# Tuning a minibinder against molybdenum cofactor biosynthesis protein B

The target is bacterial molybdenum cofactor biosynthesis protein B: MAPESQLPFPDEHAHFGEDVGSLPFAVVTVSDTRTPETDRGGRWIRERLEEAGHRVVYTRIVPDEVEAIREALEEALASEAFGVLFTGGSGITARDVTVEAVLPRLEKVLPGFGELFRMLSFREIHARAMLSRAEAGVVGRKAVFLLPGSLNAVRLAVEELILPVVKHLYFELHRH

The starting design is a 64-residue minibinder: SFENLTEEERELFRALIHSYLHKVFGEDIPEENMSPLQKEDYGYYLKYKDNPEFQEKFAVLTAH

Predicted starting complex, target first:
Amino acid sequence: MAPESQLPFPDEHAHFGEDVGSLPFAVVTVSDTRTPETDRGGRWIRERLEEAGHRVVYTRIVPDEVEAIREALEEALASEAFGVLFTGGSGITARDVTVEAVLPRLEKVLPGFGELFRMLSFREIHARAMLSRAEAGVVGRKAVFLLPGSLNAVRLAVEELILPVVKHLYFELHRH
Amino acid sequence: SFENLTEEERELFRALIHSYLHKVFGEDIPEENMSPLQKEDYGYYLKYKDNPEFQEKFAVLTAH
């Protein structure tokens, strides 16, 4: 039996960001072709989250298939993960089904995540940013993020959007 | 890459992020009842709300 959780229960005095130092994450790569050895994006995400003091408690590589993506989502939501990151399958081609698979499961969508991602992405790829369907939302007290599959897109989302806000999201979703 | 952001650009995006969090989580909370995190978000909004570039981007960010 694992030790009793040391994560603080929501309390305005105890949860001013500094008390939430380590959060558990799930990282799911959506790809028909990647293996653990070739999944540079998924590996970069895990390493970067760990470097920031967080933990990765669930990882999977799943094919670009709605049912496989949904299975991984439910497994990640059932794990101790607070933040669930999907990378890949977020474009607009017929094979890009991550948004279609996951978005209906989100109880609340955070449209600002995608808007901020595209604003930042526009600086690098200009109009092609509109082809990226990056999204975020909430299931219960957990946050789910849908990211493009390229290493550059993953770096942008994690460094500039997810890491700066994830502790605040935890606090707000665990208030009373 | 995001390493190409100037310090001014990074500050603007940080302000947009925190202001968005204020809109999502804190907009209906009286200031005297805000947590330190909520006050930080609100503080970013107050600091940048009259900046024209902020206004333009925040409007897009919060459009229905």

The site is largely helical. Target L116, M119, L120, V165 and L169 form a nonpolar surface, accompanied by polar R123, E160, H168 and E172. The binder lays helix 1 across this surface, with its opening loop near target R123, helix 2 near target H168 and helix 3 over target M119.

All structures and outcomes here are computed, and none has been confirmed by experiment. Mutations always refer to the binder.

## Trial 1: Y20R

What is your best estimate: does Y20R in helix 1 strengthen, weaken or preserve binding?

Result: It weakens binding greatly, by this prediction. Binder Y20 rests against target G112 and hydrogen-bonds to its backbone, whereas the arginine variant cannot be placed reliably. Glycine leaves the backbone exposed, which probably suits a flat ring better than a flexible, charged chain. The starting design stays.

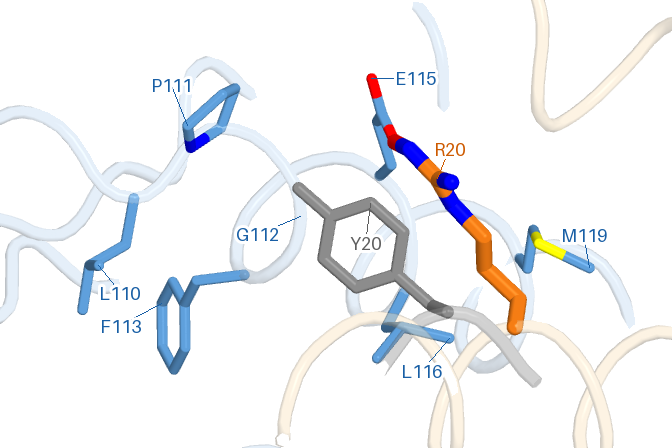
Y20R near target G112 and L116, with the old side chain gray, the new one orange and target residues blue. In every panel, a dashed line is a polar contact in that particular model; only those that persist from model to model count as bonds in the text.

## Trial 2: L21I

Is L21I, in helix 1, an improvement over the starting design?

Result: Yes, a predicted improvement. Leucine touches target V165 and H168; isoleucine keeps V165 and trades H168 for L169. Binder I17 and H18 also reach target V165, and binder R14 gains a salt bridge to target E160. Branching closer to the backbone may seat the helix better while keeping the position nonpolar. L21I is carried forward.

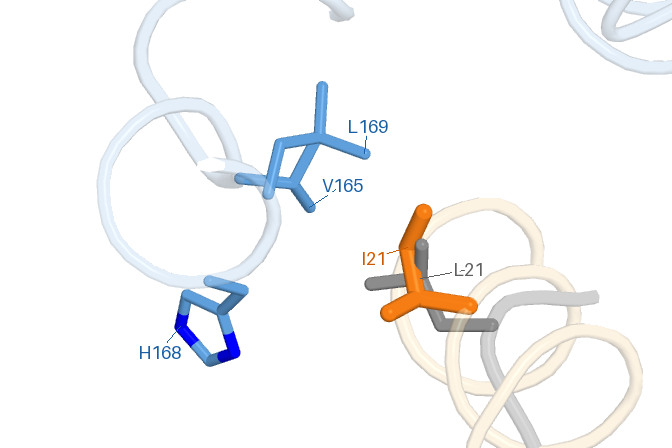
L21I beside target V165, H168 and L169.

## Trial 3: R14F

With R14F in helix 1, does the binder hold onto the target as well as before?

Result: No, its predicted hold is far poorer. Binder R14 pairs with target E160, hydrogen-bonds to the backbone of target E159 and leans on target P164. With phenylalanine, no dependable complex emerges, plausibly because the ring supplies neither the charge nor the hydrogen bond.

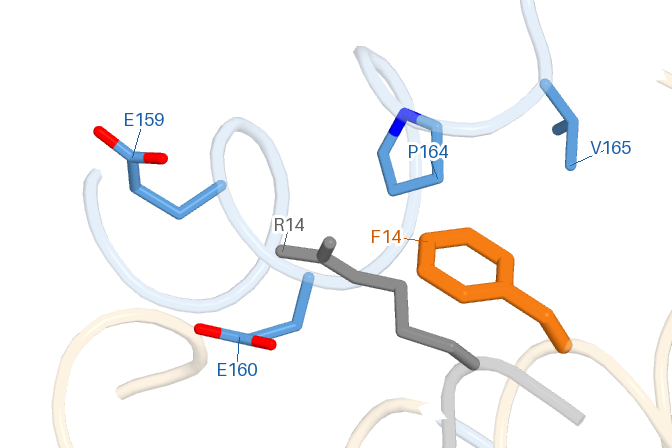
R14F overlaid on the earlier complex, near target E159, E160 and P164.

## Trial 4: R10K and I17Y

Would you expect R10K with I17Y, both in helix 1, to strengthen, weaken or preserve binding?

Result: They weaken it sharply, by this estimate. Binder R10 forms a salt bridge with target E160, but lysine finds no lasting partner. Tyrosine keeps isoleucine's contacts with target L116 and V165 and adds target L161, hydrogen-bonding to its backbone. Yet the binder shifts, and its L5 and F13 lose target L120 and M119, respectively. Either the lost bridge or the added bulk could be responsible.

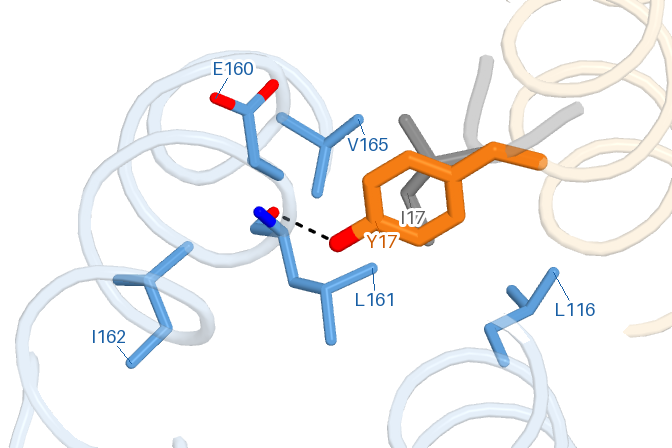
I17Y among target L116, L161 and V165.

## Trial 5: P36T

Does P36T, in helix 2, improve on the best design so far?

Result: No, it is predicted to be on par. Proline touches target H15, while threonine makes no consistent contact. Binder H18 gains hydrogen bonds to target H168 and the P164 backbone, while binder Q38 loses its bond to target E172. Such gains and losses may cancel, and proline stays.

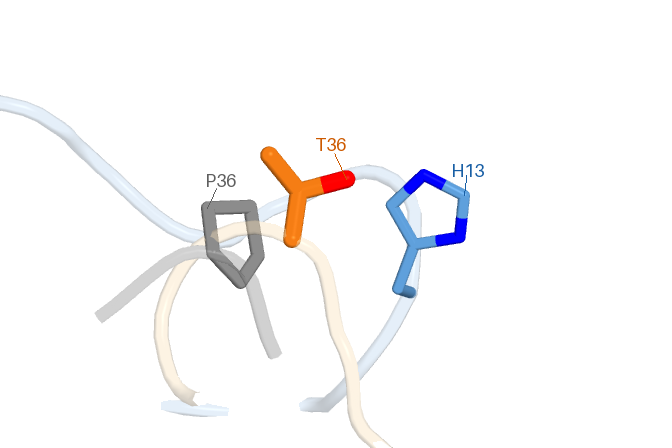
P36T near target H13, with the old binder overlaid on the new complex.

## Trial 6: Y20R

With L21I now in place, does a Y20R variant hold on as well as the best design so far?

Result: No, it is expected to hold far less well. Binder Y20 still sits on target G112 and bonds to its backbone, and arginine again leaves the binder's placement uncertain. Changing the neighboring residue does not appear to make the tyrosine dispensable.

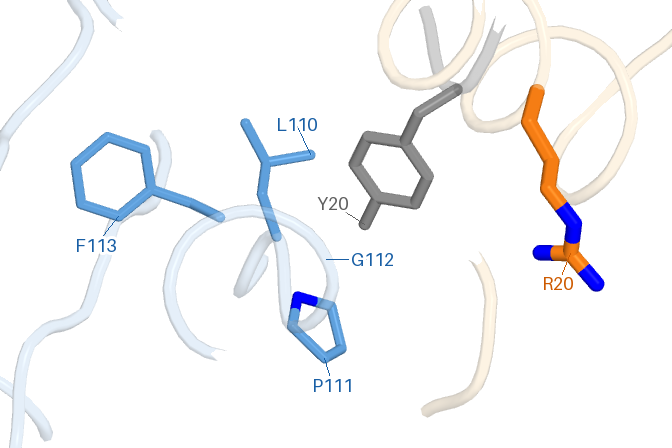
Y20R overlaid on the earlier complex, beside target L110, P111, G112 and F113.

## Trial 7: L16F

Does L16F, in helix 1, strengthen, weaken or preserve binding?

Result: It greatly weakens predicted binding. Binder L16 lies against target L116, and the phenylalanine variant has no convincing bound arrangement. Both side chains are nonpolar, so the likely difficulty is the larger, rigid ring.

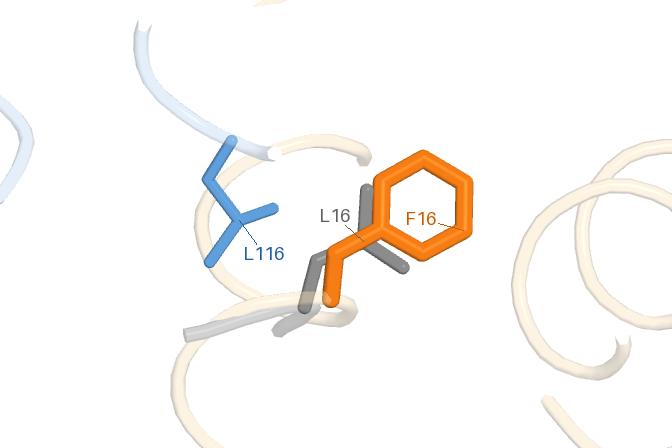
L16F next to target L116.

## Trial 8: L5S

Is L5S, in the opening loop, an improvement over the best design so far?

Result: No, the prediction is a large step backward. Binder L5 nestles against target L120, R123 and E160; even charged residues have carbon stretches that a leucine can cover. The serine variant cannot be positioned with confidence, perhaps because a small polar group leaves that space unfilled.

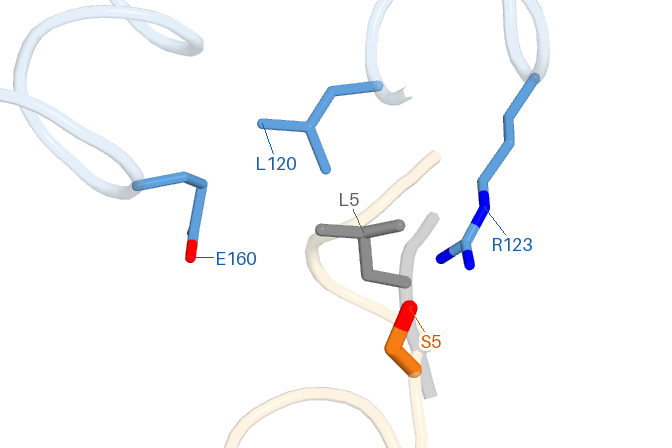
L5S among target L120, R123 and E160.

## Trial 9: L5H

Does L5H, at the same loop position, keep the binder's hold on the target?

Result: No, the modelled hold is much weaker. Histidine retains target R123 but gives up L120 and E160. Binder F2 picks up target L120, while binder E3 loses its salt bridge to target R155 and binder L16 leaves target L116. Leucine's shape and oily character seem to matter as well as its size.

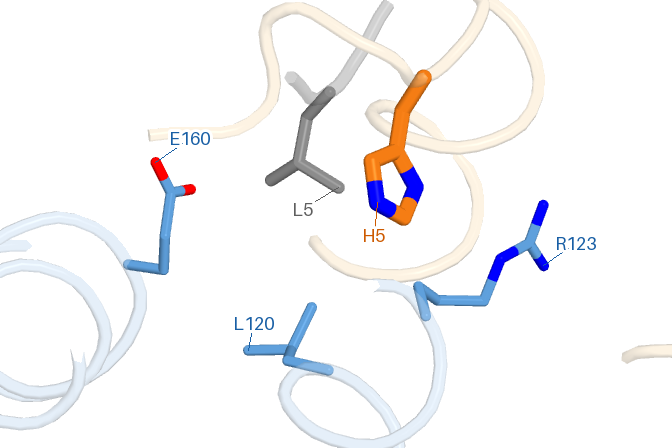
L5H among target L120, R123 and E160.

## Trial 10: F2E and H18F

What would you estimate for F2E in the opening loop with H18F in helix 1: stronger, weaker or unchanged binding?

Result: Much weaker, by this prediction. Binder F2 lies on target E159 and E160, and binder H18 on target V165 and H168. The variant yields no trustworthy structure of the complex. Glutamate beside acidic residues could be repelled, but its effect cannot be separated from that of H18F.

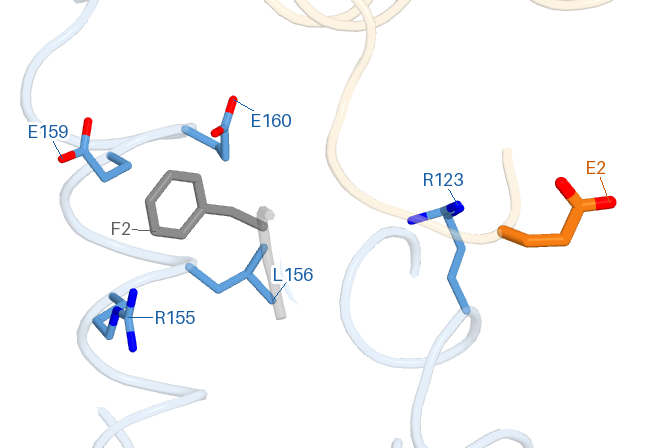
F2E overlaid on the earlier complex, near target L156, E159 and E160.

## Trial 11: E3Y and H18Y

Does pairing E3Y in the opening loop with H18Y improve on the best design so far?

Result: No, it is a major predicted setback. Binder E3 forms a salt bridge with target R155, and binder H18 meets target V165 and H168. With both tyrosines, where the binder sits is unresolved. The lost charge, the larger ring at position 18, or both may be responsible.

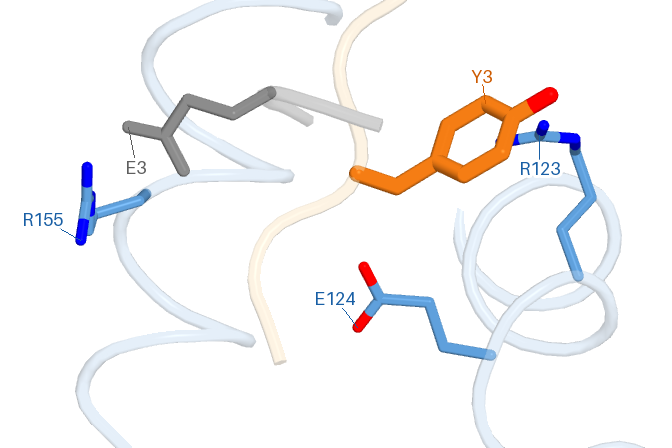
E3Y overlaid on the earlier complex, near target R123, E124 and R155.

## Trial 12: H18T

With H18T alone, does the binder hold on as well as before?

Result: No, it is predicted to hold less well. Histidine packs against target V165 and H168, whereas threonine only grazes them and P164. Despite some new contacts elsewhere, binder R14 loses its bridge to target E160, and binder S35 and L37 leave target F171. Threonine may be too short to fill histidine's place.

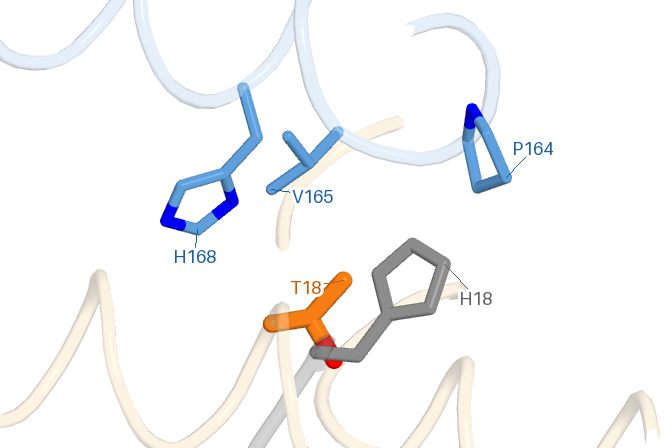
H18T beside target P164, V165 and H168.

## Trial 13: N4E and L5R

Do N4E and L5R, both in the opening loop, strengthen, weaken or preserve binding?

Result: They weaken it, as modelled. Binder N4 hydrogen-bonds to target E124, while glutamate has no stable contact. Arginine at position 5 gives up target L120 and pairs with target E160, but sits close to the like charge of target R123. Binder R14 loses its own bridge to target E160, so the new pairing may merely replace an old one.

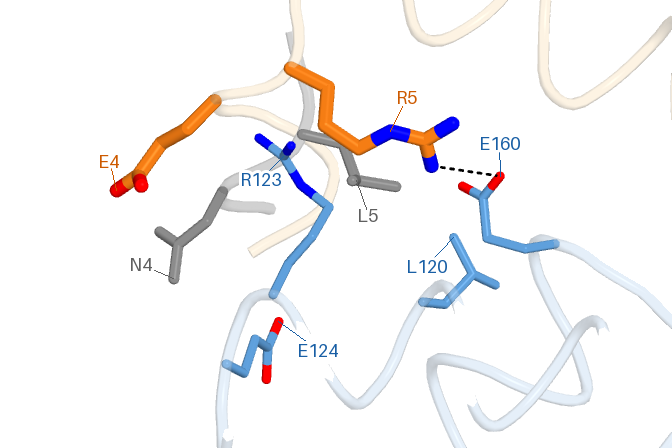
L5R and N4E near target L120, R123, E124 and E160.

## Trial 14: G26A

Is G26A, in helix 1, an improvement over the best design so far?

Result: Yes, a computed improvement. Glycine has no regular target contact, and alanine only brushes target E172. Neighboring binder F25 gains contact with target L110 and a backbone hydrogen bond to target R175, though binder E3 loses target R155. Alanine favors helices more than glycine does, so the benefit may be indirect. G26A is carried forward with L21I.

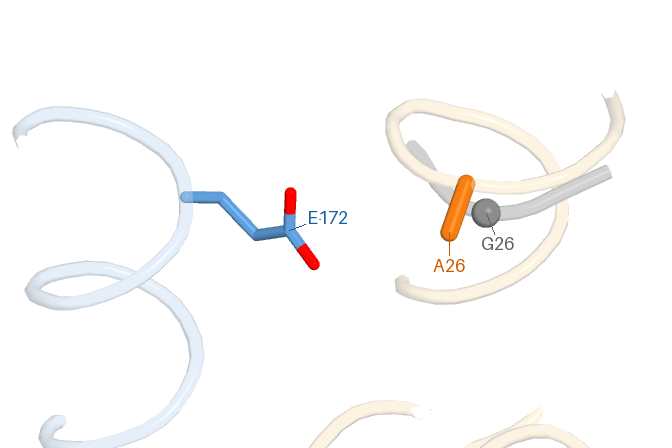
G26A near target E172.

## Trial 15: E40K

Does E40K, in helix 2, leave the binder holding on just as well?

Result: No, its predicted grip is far weaker. Binder E40 rests on target H168 and hydrogen-bonds to it, while lysine hardly reaches it. Binder I21 and F25 also lose target L169 and L110, respectively. The histidine probably prefers an acidic hydrogen-bond acceptor here to a positive charge.

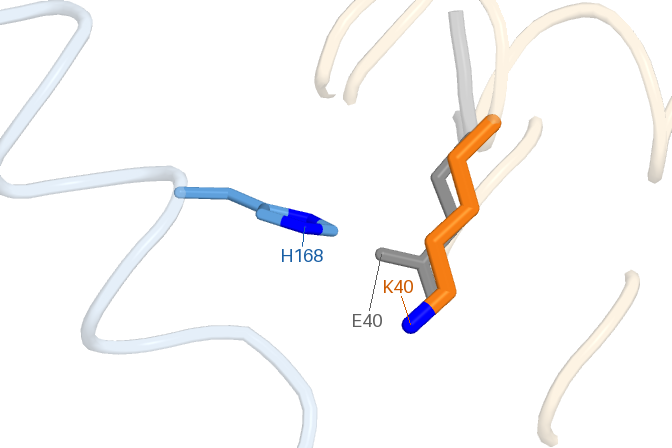
E40K beside target H168.

## Trial 16: R14Y

Would R14Y, in helix 1, strengthen, weaken or preserve binding?

Result: It weakens predicted binding severely. Arginine's salt bridge to target E160 and contact with target P164 give way to tyrosine touching target Q6. Binder L5 also loses target L120 and E160. Together with R14F, this suggests that an aromatic ring cannot replace a long, positive side chain here.

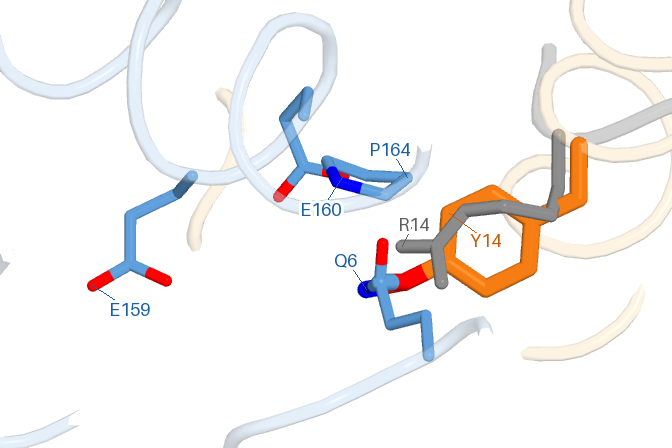
R14Y with target Q6, E160 and P164.

## Trial 17: Y20W

Does Y20W, in helix 1, improve on the best design so far?

Result: No, it is predicted to fall far behind. Binder Y20 now covers target L110 and G112, still bonding to the G112 backbone. Tryptophan gives no reliable placement. Since arginine also fares poorly, the site seems to favor tyrosine's particular size and hydroxyl position.

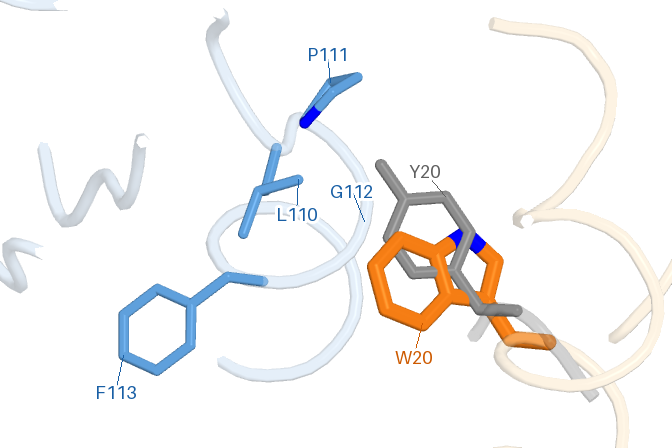
Y20W beside target L110, P111, G112 and F113.

## Trial 18: I17A and L37Y

With I17A in helix 1 and L37Y in helix 2, does the binder hold on as well as before?

Result: Yes, and it is predicted to hold even better. Alanine only skims target L116 and V165, where isoleucine makes fuller contact. Tyrosine keeps leucine's contacts with target H168 and F171, extends to target H13, V20 and K167, and hydrogen-bonds to target D19 and the V20 backbone. Binder P36 and H64 gain target H13 and E115, respectively, while binder I21 loses target L169.

Tyrosine's reach and polar tip offer a plausible explanation, but neither mutation is tested alone. Both are carried forward.

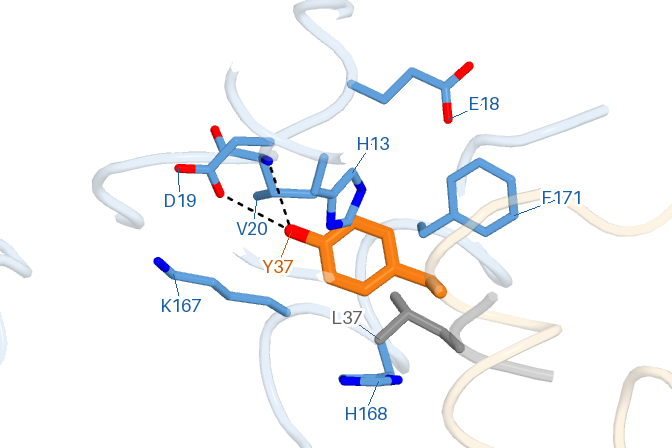
L37Y among target H13, D19, V20, K167, H168 and F171.

## Trial 19: L5Y and I21R

Do L5Y in the opening loop and I21R in helix 1 strengthen, weaken or preserve binding?

Result: They weaken it greatly, by this prediction. Binder L5 fits against target L120, R123 and E160, and binder I21 against target V165. The variant settles into no credible position. Crowding at position 5 or a charge facing nonpolar surface at position 21 could each explain this, and neither mutation is kept.

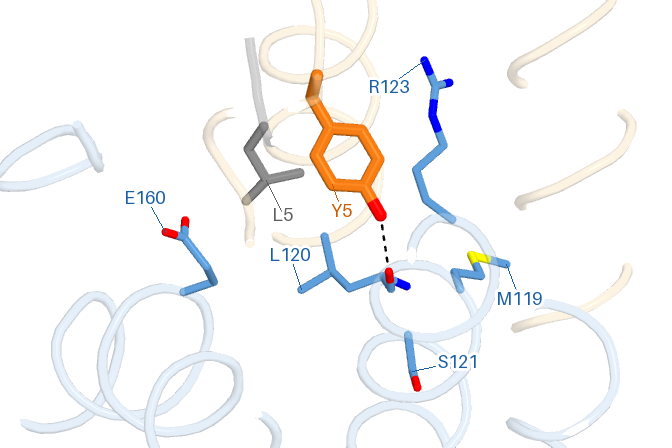
L5Y near target L120, R123 and E160.

## The final design and what the target wants

The overall best design carries I17A, L21I, G26A and L37Y, and is predicted to bind far better than the start: SFENLTEEERELFRALAHSYIHKVFAEDIPEENMSPYQKEDYGYYLKYKDNPEFQEKFAVLTAH

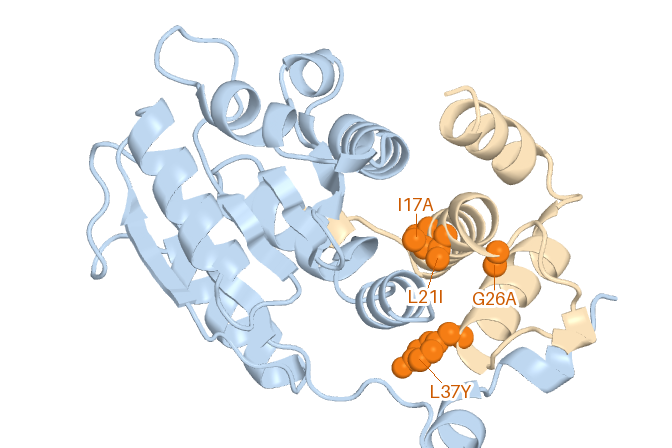
The final complex, with the target pale blue, the binder pale orange and side chains that differ from the start as orange spheres.

The predictions favor closely fitted aliphatic side chains: binder L5 against target L120, binder L16 against target L116 and binder I21 against target V165. Binder F13, F25 and L61 also supply nonpolar contacts, although no trial varies them.

Around this core, the predictions favor specific polar partners: binder R14 for target E160, binder Y20 for the target G112 backbone, and binder H18 and E40 beside target H168. They also favor alanine at binder position 26, and tyrosine at 37 together with alanine at 17.

They disfavor larger rings at binder positions 16 and 20, aromatics at 14, polar replacements at 5, threonine at 18, and positive charge at 20 or 40.